# Mutations in a minibinder against a Roadblock/LAMTOR2 domain-containing protein

Target, a Roadblock/LAMTOR2 domain-containing protein: MAHEADVLDELARLRARLPDVTGVLASGVDGLVLAHDAPDTHPETLAALSSAGLGIGLRLSDAAGDRSFRELLVRGEHGYVALYAAGSACVLTVLAGPRINVGRLHMEARRSGAYLAHLLDGTADDREDA

Starting minibinder, 78 residues: PDSLDEVMSLVSKRMRKLRAQGESGVDVLAEVTADVALEEPLTKEVAEQLVAIIEAQLLSIPNEEKKRKIEEKLKRIQ

Co-folded model of the target and the binder:
Amino acid sequence: MAHEADVLDELARLRARLPDVTGVLASGVDGLVLAHDAPDTHPETLAALSSAGLGIGLRLSDAAGDRSFRELLVRGEHGYVALYAAGSACVLTVLAGPRINVGRLHMEARRSGAYLAHLLDGTADDREDA
Amino acid sequence: PDSLDEVMSLVSKRMRKLRAQGESGVDVLAEVTADVALEEPLTKEVAEQLVAIIEAQLLSIPNEEKKRKIEEKLKRIQ
């Protein structure tokens, strides 16, 4: 899969910019994994849950009267799970330790999500044109 | 399958085949998850985990007929 390597490179860059990130996953809203670096997880399970979670976050944002969804952040006992939209078809999932700077996490992950959306949407257009 | 992870691996395999056939979306994911849950021998714990996941997925499905079809499958898992 030609674009798996490009997606994986972006995930690696995200991890490098934020050392307290402990895992990253890019997946489709249909639960299919595009690329991951999350060694202590099962990526297919995480992808399916991330798809459901992003949908709930979008519905919650809409119900609260705010359509400017940015991220869903789940704080657990030992760290965070953060979900970011990567275009209309994909989800970026980031796992992080409890000491991470949350503001930097959102900023960097939204940048990566936007880059992945550009990469994947452009790729889809190229495949259909070819 | 003795774990949620093993079930989700089976689900992922089917989703890849369906995407190749032009089918995708959270509704397809929820239905496939329910189908795998019905076809496989499950412990009570794994079955309860899958029901919770499918119920969350149903919240994202706007089509009421698809939702109802999946809900009927959930009753059979339970």

The site on the target combines a helical face, running from Glu44 to Arg59, with loop residues that include Asp30, Gly31, Leu32 and His42. Binder helix 1 lies against target Asp30, Leu32, His42, Glu44 and Thr45. Binder helix 2 reaches target Asp30 and Ala48, and helix 3 follows the helical face past target Leu49, Ile56 and Arg59.

All structures and binding effects here are inferred by computation, not measured. Each variant is made from and compared with the parent, meaning the best design up to that point.

## Ser12Val

Ser12Val, in binder helix 1, comes out behind in the prediction. Valine rests against target Glu44 as serine does, but binder Met8 loses its contact with Glu44, and binder Arg16 leaves target Leu32. A branched, nonpolar side chain may sit poorly beside the acid and disturb its neighbors. The starting design remains the parent.

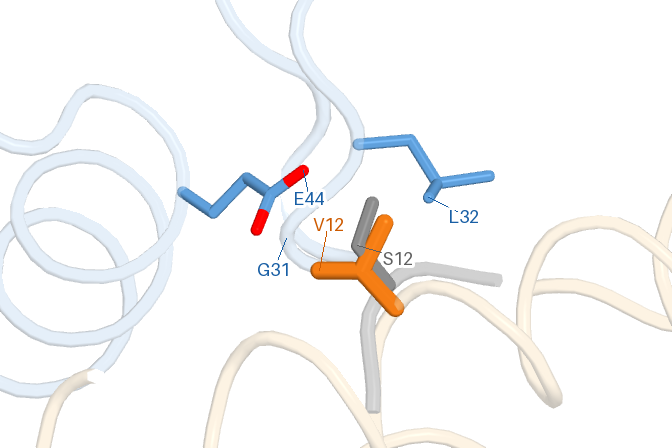
Ser12Val with target Gly31, Leu32 and Glu44, showing the old side chain in gray, the new one in orange and target residues in blue. Dashes in these pictures mark polar contacts in a single prediction; a bond that most other predictions lack is treated as absent in the text.

## Gln57Leu and Leu59Phe

Gln57Leu and Leu59Phe, both in binder helix 3, are together predicted to stabilize the complex. Gln57 only grazes target Ala48 and Ala52, whereas leucine settles against target Ser51 and Ala52, small residues that a nonpolar side chain can cover. Phe59 keeps contact with target Ile56 and Arg59 but lacks the backbone hydrogen bond to Arg59, and binder Met8 loses touch with target Glu44. This variant alone cannot divide the credit, and both mutations pass into the new parent.

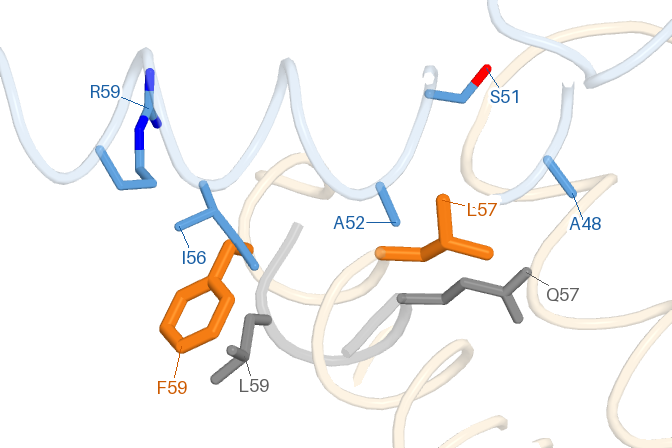
Gln57Leu and Leu59Phe with target Ala48, Ser51, Ala52, Ile56 and Arg59.

## Asp5Gln and Met8Tyr

With Asp5Gln and Met8Tyr in binder helix 1, predicted affinity falls. Gln5 stays against target His42 but gives up the aspartate's hydrogen bond to target Thr45. Tyr8 touches Thr45, as methionine does, and extends to target Ala48. The lost bond may outweigh the added contact, although the bulky ring could carry its own cost. Neither mutation is kept.

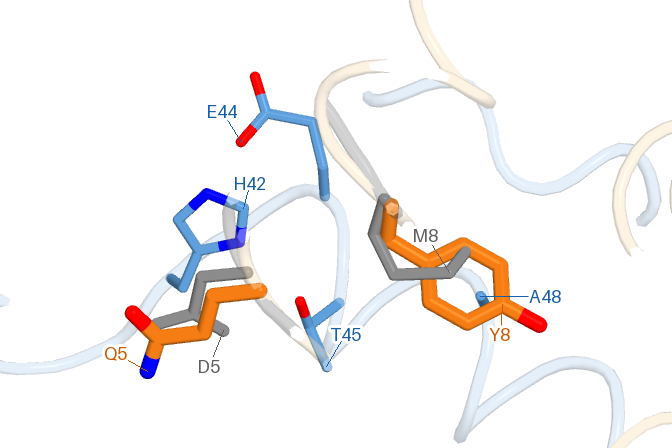
Asp5Gln and Met8Tyr with target His42, Glu44, Thr45 and Ala48.

## Leu4Tyr and Arg19Asp

Leu4Tyr and Arg19Asp, toward opposite ends of binder helix 1, make a far poorer predicted binder. Arg19 forms a salt bridge with target Asp30. Aspartate still touches target Leu32, but puts a negative charge beside Asp30. Tyr4 meets target Thr45 as leucine does, and binder Asp5 gains a backbone hydrogen bond to target His42. Turning attraction into repulsion is the likeliest cause, though it is not tested alone. The parent stands.

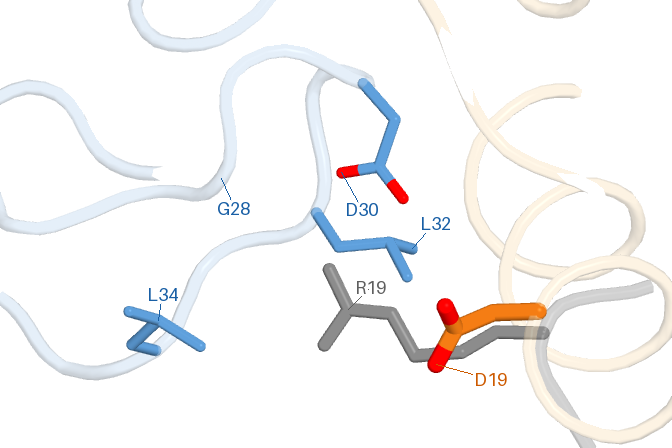
Arg19Asp with target Gly28, Asp30, Leu32 and Leu34.

## Asp5Glu and Arg19Leu

The helix 1 pair Asp5Glu and Arg19Leu is predicted to bind far worse. Glu5 preserves the charge and the contact with target His42, but the longer side chain makes no hydrogen bond to target Thr45. Leu19 stays against target Leu32 and cannot form the salt bridge with target Asp30. Each position keeps its packing and loses a polar interaction, so either or both may be responsible. Both mutations are dropped.

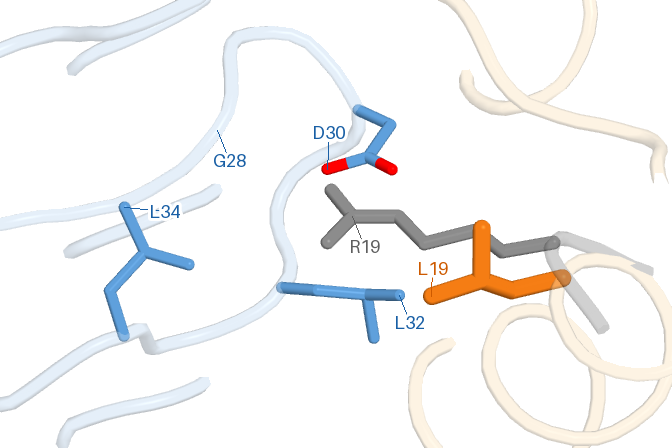
Arg19Leu beside target Gly28, Asp30, Leu32 and Leu34.

## Phe59Leu

Phe59Leu, which restores the starting residue in binder helix 3, leaves predicted affinity about the same. Both side chains lie against target Ile56 and Arg59, and leucine also meets target Gly55. Since the ring appears dispensable, the earlier gain can be traced to Gln57Leu, the only difference between this variant and the start. The parent retains Phe59.

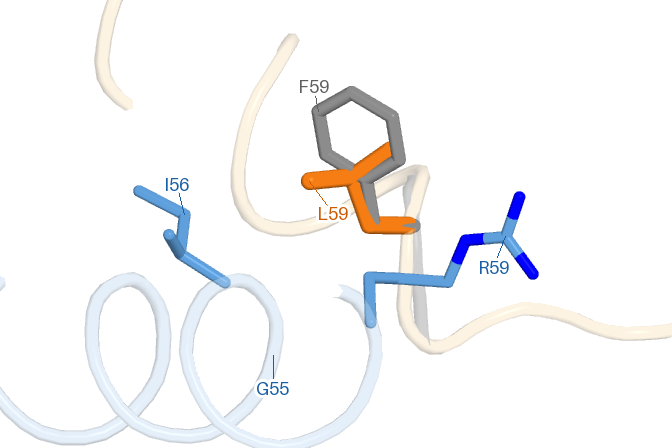
Phe59Leu with target Gly55, Ile56 and Arg59.

## Leu57Gln and Glu71Lys

Leu57Gln in binder helix 3, combined with Glu71Lys in helix 4, is predicted to destabilize the complex. Glutamine keeps the contact with target Ala52 but loses target Ser51. Neither residue at binder position 71 touches the target consistently. The result fits a preference for leucine at 57, although a longer-range effect of the charge reversal cannot be excluded. The parent is unchanged.

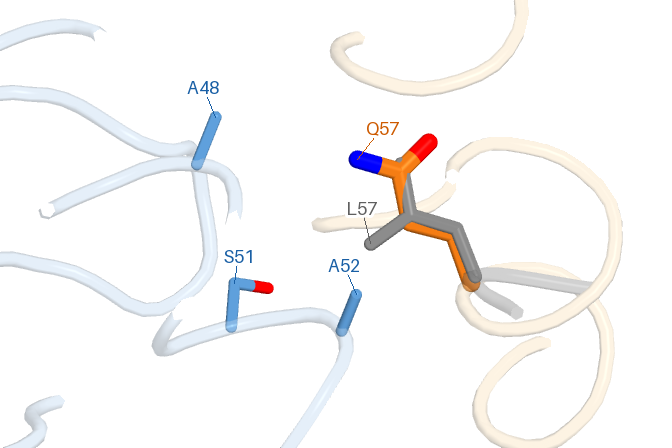
Leu57Gln with target Ala48, Ser51 and Ala52.

## Met8Ser and Arg19Tyr

The variant carrying Met8Ser and Arg19Tyr in helix 1 is a poorer predicted binder. Ser8 touches target Glu44 and Thr45 and forms a hydrogen bond to the threonine. Tyr19 holds on to target Leu32 and reaches target Arg127, but the salt bridge with target Asp30 is gone, as is the contact between binder Ser24 and Asp30. The new contacts plausibly fail to make up for the charge pair. Neither mutation goes forward.

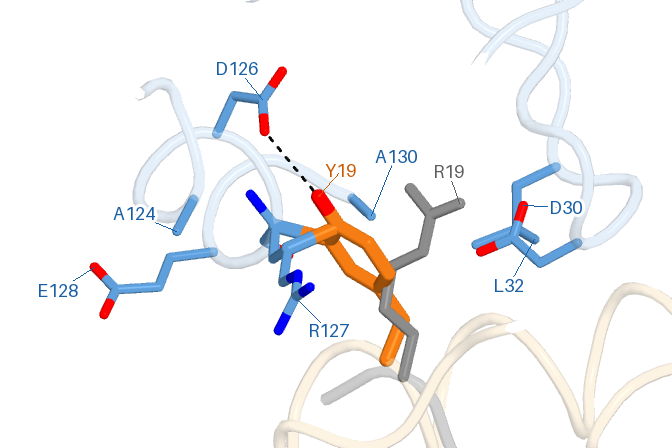
Arg19Tyr with target Asp30, Leu32, Arg127 and nearby residues of the target's C-terminal end.

## Ala56Gly

Predicted affinity rises with Ala56Gly in binder helix 3. Alanine presses against target Ala52 and Ile56, while glycine only brushes these and target Gly55. The contacts do not explain the gain, and glycine usually makes a helix less stable. One possibility is that removing the methyl group lets the binder and target helices sit together more comfortably. Gly56 joins Leu57 and Phe59 in the parent.

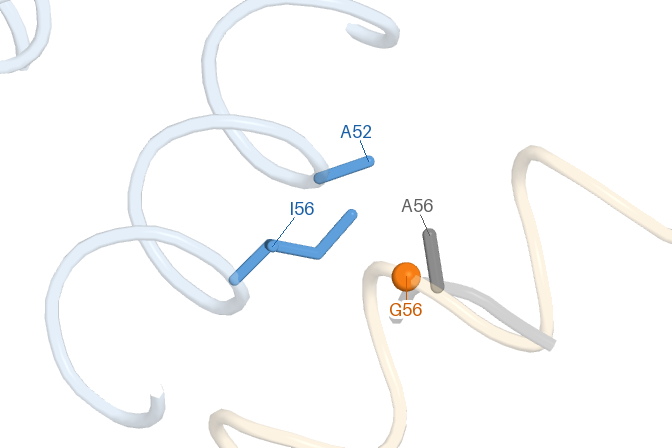
Ala56Gly with target Ala52 and Ile56.

## Asp5Tyr and Ile53Phe

Asp5Tyr in binder helix 1 and Ile53Phe in helix 3 come out far behind in the prediction. Tyr5 lies against target His42 and Thr45 without the hydrogen bond to Thr45. Ile53 contacts target Leu49, and phenylalanine also spreads over target Ala48 and Ala52, while binder Met8 loses its contact with Ala48. The missing bond, crowding by the rings, or both could explain the result. The pair is set aside.

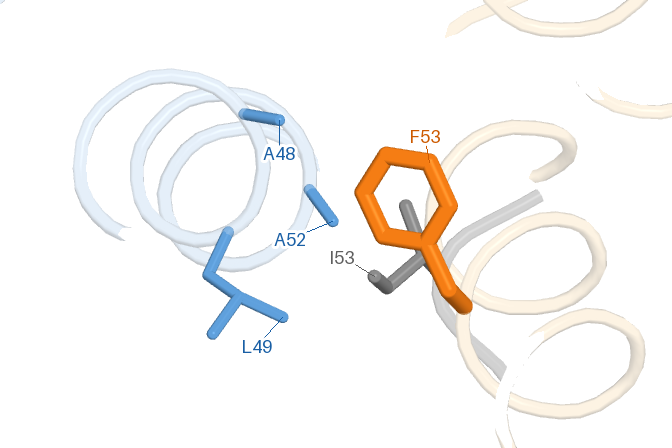
Ile53Phe with target Ala48, Leu49 and Ala52.

## Ser9Tyr and Gly56Tyr

Ser9Tyr in binder helix 1, together with Gly56Tyr in helix 3, is predicted to destabilize the complex greatly. Tyr9 loses the serine's hydrogen bond to target His42 and only skims target Glu44. Tyr56 places a large ring against target Ala52 and Ile56, where it may hold the helices apart. Elsewhere, binder Asp5 gains a hydrogen bond to target His42, and binder Met8 trades target Ala48 for Glu44. Either tyrosine could account for the loss, and neither is retained.

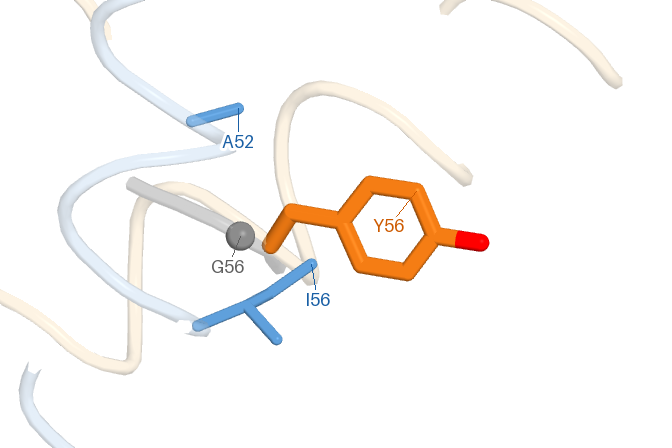
Gly56Tyr with target Ala52 and Ile56.

## Leu29Val and Phe59Tyr

Predicted affinity falls steeply with Leu29Val in binder helix 2 and Phe59Tyr in helix 3. Val29 still touches target Asp30, and Tyr59 still covers target Gly55, Ile56 and Arg59. Binder Ser24 loses its contact with Asp30, but the contacts offer little to explain so large a drop. Valine is shorter than leucine and less suited to a helix, and tyrosine adds a polar hydroxyl, so either might contribute. The parent stays as it is.

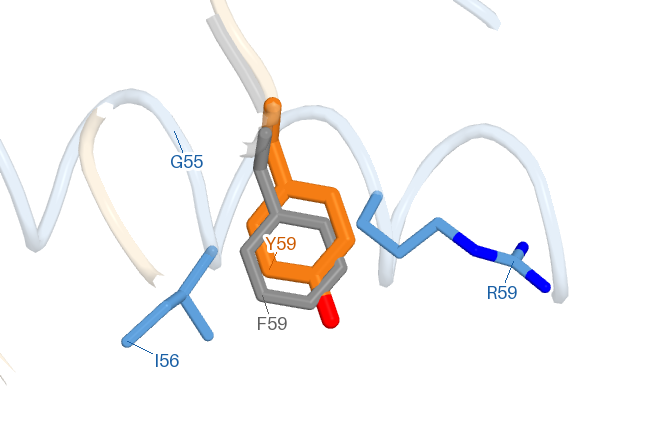
Phe59Tyr with target Gly55, Ile56 and Arg59.

## Ser24Glu

Ser24Glu, in the loop between binder helices 1 and 2, is predicted to bind worse. The small, neutral serine rests against target Asp30, whereas glutamate brings a negative charge close to it. Binder Met8 gains a contact with target Glu44, but repulsion probably dominates, echoing the like-charge pairing in Arg19Asp. Ser24 is kept.

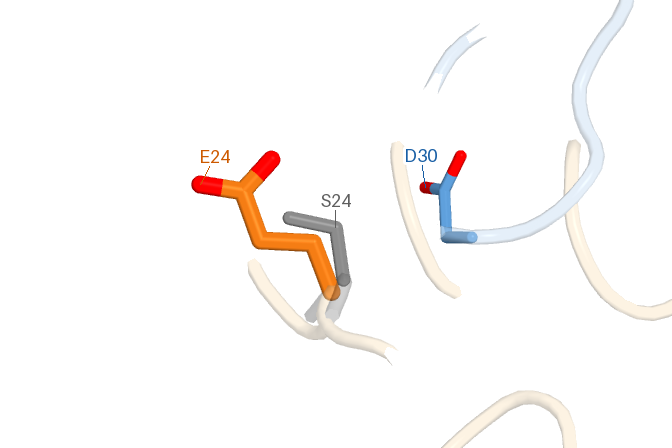
Ser24Glu beside target Asp30.

## Ser12Gln

Ser12Gln in helix 1 gives a poorer predicted binder. Glutamine keeps the contact with target Glu44, adds target Leu32, and forms hydrogen bonds to the backbone of target Gly31 and Val33. Binder Arg16 also gains a hydrogen bond to the Val33 backbone. These additions do not explain the loss. Fitting a longer polar side chain here and stripping away its water may cost more than the bonds return. The parent keeps serine.

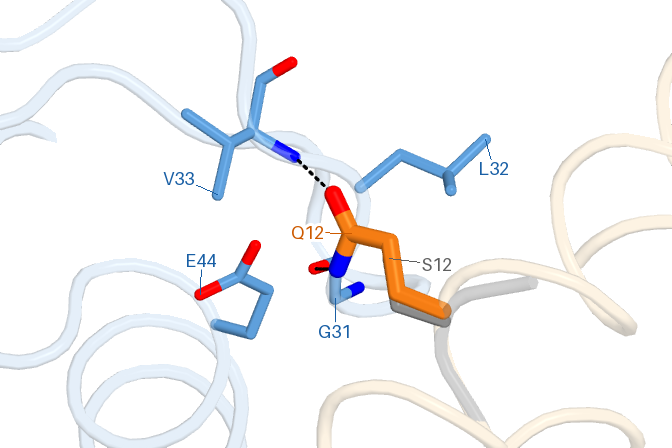
Ser12Gln with target Gly31, Leu32, Val33 and Glu44.

## Ser12Arg

Ser12Arg, at the same binder position, comes out far behind in the prediction. Arginine forms a salt bridge with target Glu44, but binder Ser9 loses its hydrogen bond to target His42 while binder Asp5 gains one. Valine, glutamine and arginine differ in chemistry, yet all are larger than serine and all trail it. This suggests that limited room matters more here than a matching charge, and Ser12 stays.

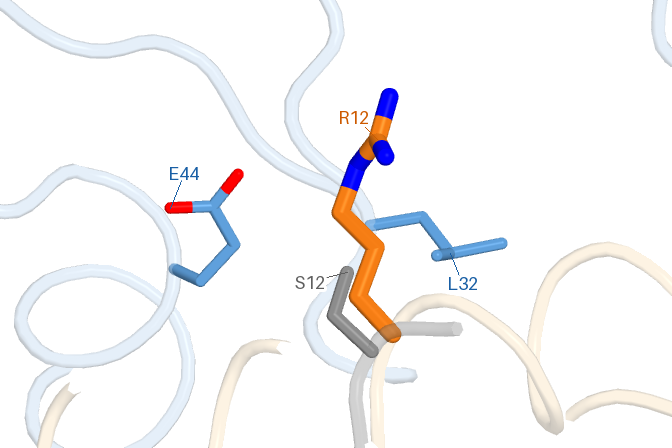
Ser12Arg with target Leu32 and Glu44.

## Leu29Phe and Phe59Leu

Leu29Phe in binder helix 2 and Phe59Leu in helix 3 come out ahead in the prediction. In the parent, Leu29 contacts only target Asp30, whereas the phenylalanine ring also covers target Gly31 and Ala48. Leu59 keeps target Gly55, Ile56 and Arg59. Binder Met8 gains target Glu44, and binder Ser24 leaves target Asp30.

Phe59Leu alone makes little difference in an earlier parent, so Phe29 is the likely source of the gain. Its flat ring may suit the open surface that glycine and alanine offer. Both mutations enter the parent, alongside Gly56 and Leu57.

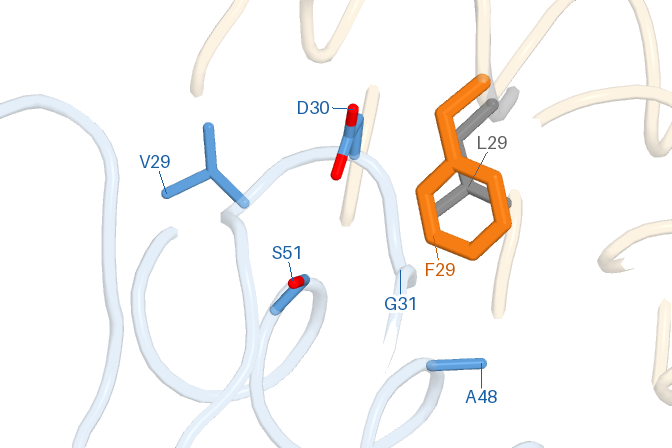
Leu29Phe with target Val29, Asp30, Gly31, Ala48 and Ser51.

## Leu4Ser and Gly56Val

With Leu4Ser in helix 1 and Gly56Val in helix 3, the design is predicted to bind far worse. Ser4 hardly reaches target Thr45, on which leucine rests. Val56 pushes against target Ala52 and Ile56, and binder Leu59 loses target Gly55 and Ile56. That pattern fits a side chain at binder position 56 wedging the helices apart, though weaker packing at position 4 may share the blame. Neither mutation is adopted.

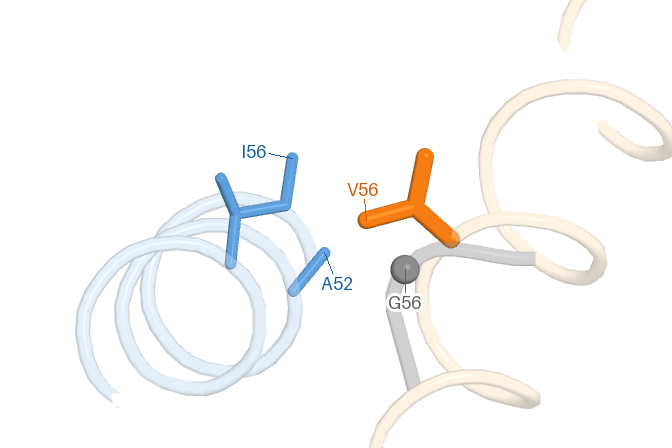
Gly56Val with target Ala52 and Ile56.

## Met8Ala and Ile54Leu

Met8Ala in binder helix 1 and Ile54Leu in helix 3 come out about level with the parent in the prediction. Alanine keeps target Glu44 and Thr45 but no longer reaches target Ala48, and neither residue at binder position 54 has a lasting target contact. The length of methionine seems unnecessary, unless the two mutations offset each other. The parent is retained.

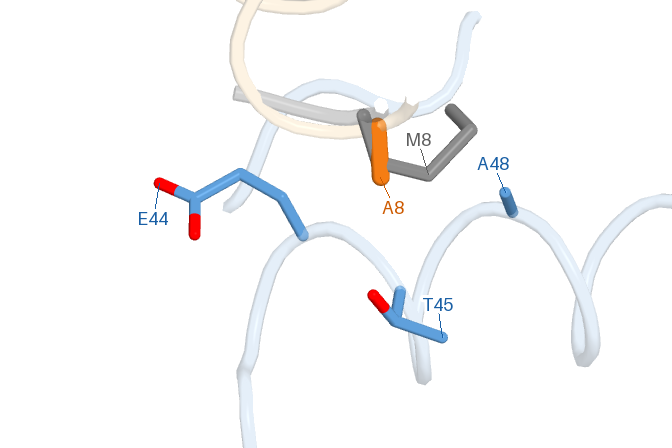
Met8Ala with target Glu44, Thr45 and Ala48.

## Arg16His and Leu57Tyr

Arg16His in helix 1 and Leu57Tyr in helix 3 yield a much poorer predicted binder. His16 touches target Leu32, as arginine does. Tyr57 keeps target Ser51 and Ala52, and also lies against target Ala48 with a hydrogen bond to its backbone. The contacts leave the drop unexplained. Tyrosine may be too bulky between the helices, or the positive charge of Arg16 may matter near the target's acidic residues. Both mutations are discarded.

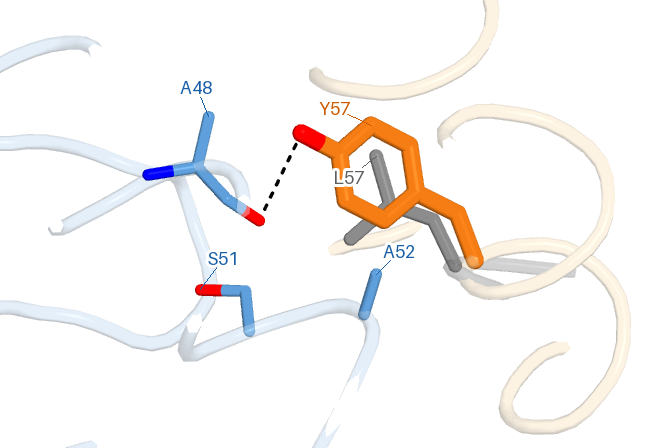
Leu57Tyr with target Ala48, Ser51 and Ala52.

## The final design and what the target wants

The best design carries Leu29Phe, Ala56Gly and Gln57Leu, with position 59 back at leucine, and is predicted to bind far better than the start. Its interface is modelled with confidence.

Final sequence: PDSLDEVMSLVSKRMRKLRAQGESGVDVFAEVTADVALEEPLTKEVAEQLVAIIEGLLLSIPNEEKKRKIEEKLKRIQ

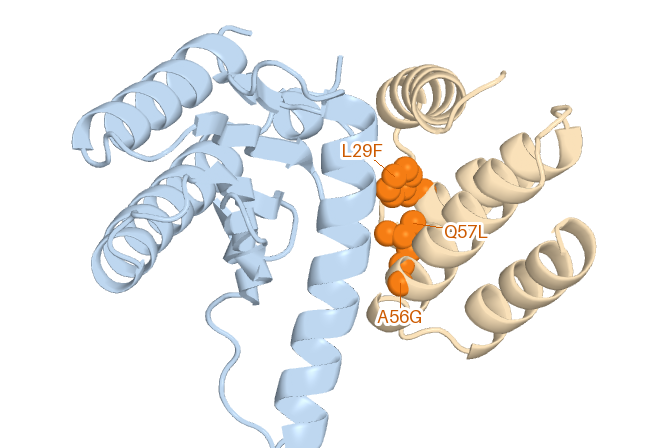
The whole final complex, with the target in pale blue, the binder in pale orange and the side chains that differ from the start as orange spheres.

Along the target's helical face, the predictions favor nonpolar side chains sized to the available space. Binder Leu57 covers target Ser51 and Ala52, and binder Ile53 sits on target Ala48 and Leu49. Either leucine or phenylalanine serves at binder position 59, against target Gly55, Ile56 and Arg59. Glycine is favored over alanine at binder position 56, and the paired variants with valine or tyrosine there fall far behind. Extra bulk does appear welcome at binder position 29, where phenylalanine spans target Asp30, Gly31 and Ala48.

Around target Asp30, the predictions favor keeping the salt bridge from binder Arg19 and avoiding acidic residues at binder positions 19 and 24. Binder Met15 and Arg16 cover the neighboring target Leu32. Earlier in helix 1, the favored designs keep Leu4 against target Thr45, along with the short polar Asp5 and Ser9, which form hydrogen bonds to target Thr45 and His42 respectively. Support for binder positions 4, 5, 9, 16, 19 and 53 comes only from paired mutations, as does the apparent tolerance of alanine at position 8, and Met15 is untested.

Single mutations give firmer support for a small serine at binder position 12, beside target Glu44. The predictions favor avoiding larger side chains there, even ones that add hydrogen bonds or a salt bridge.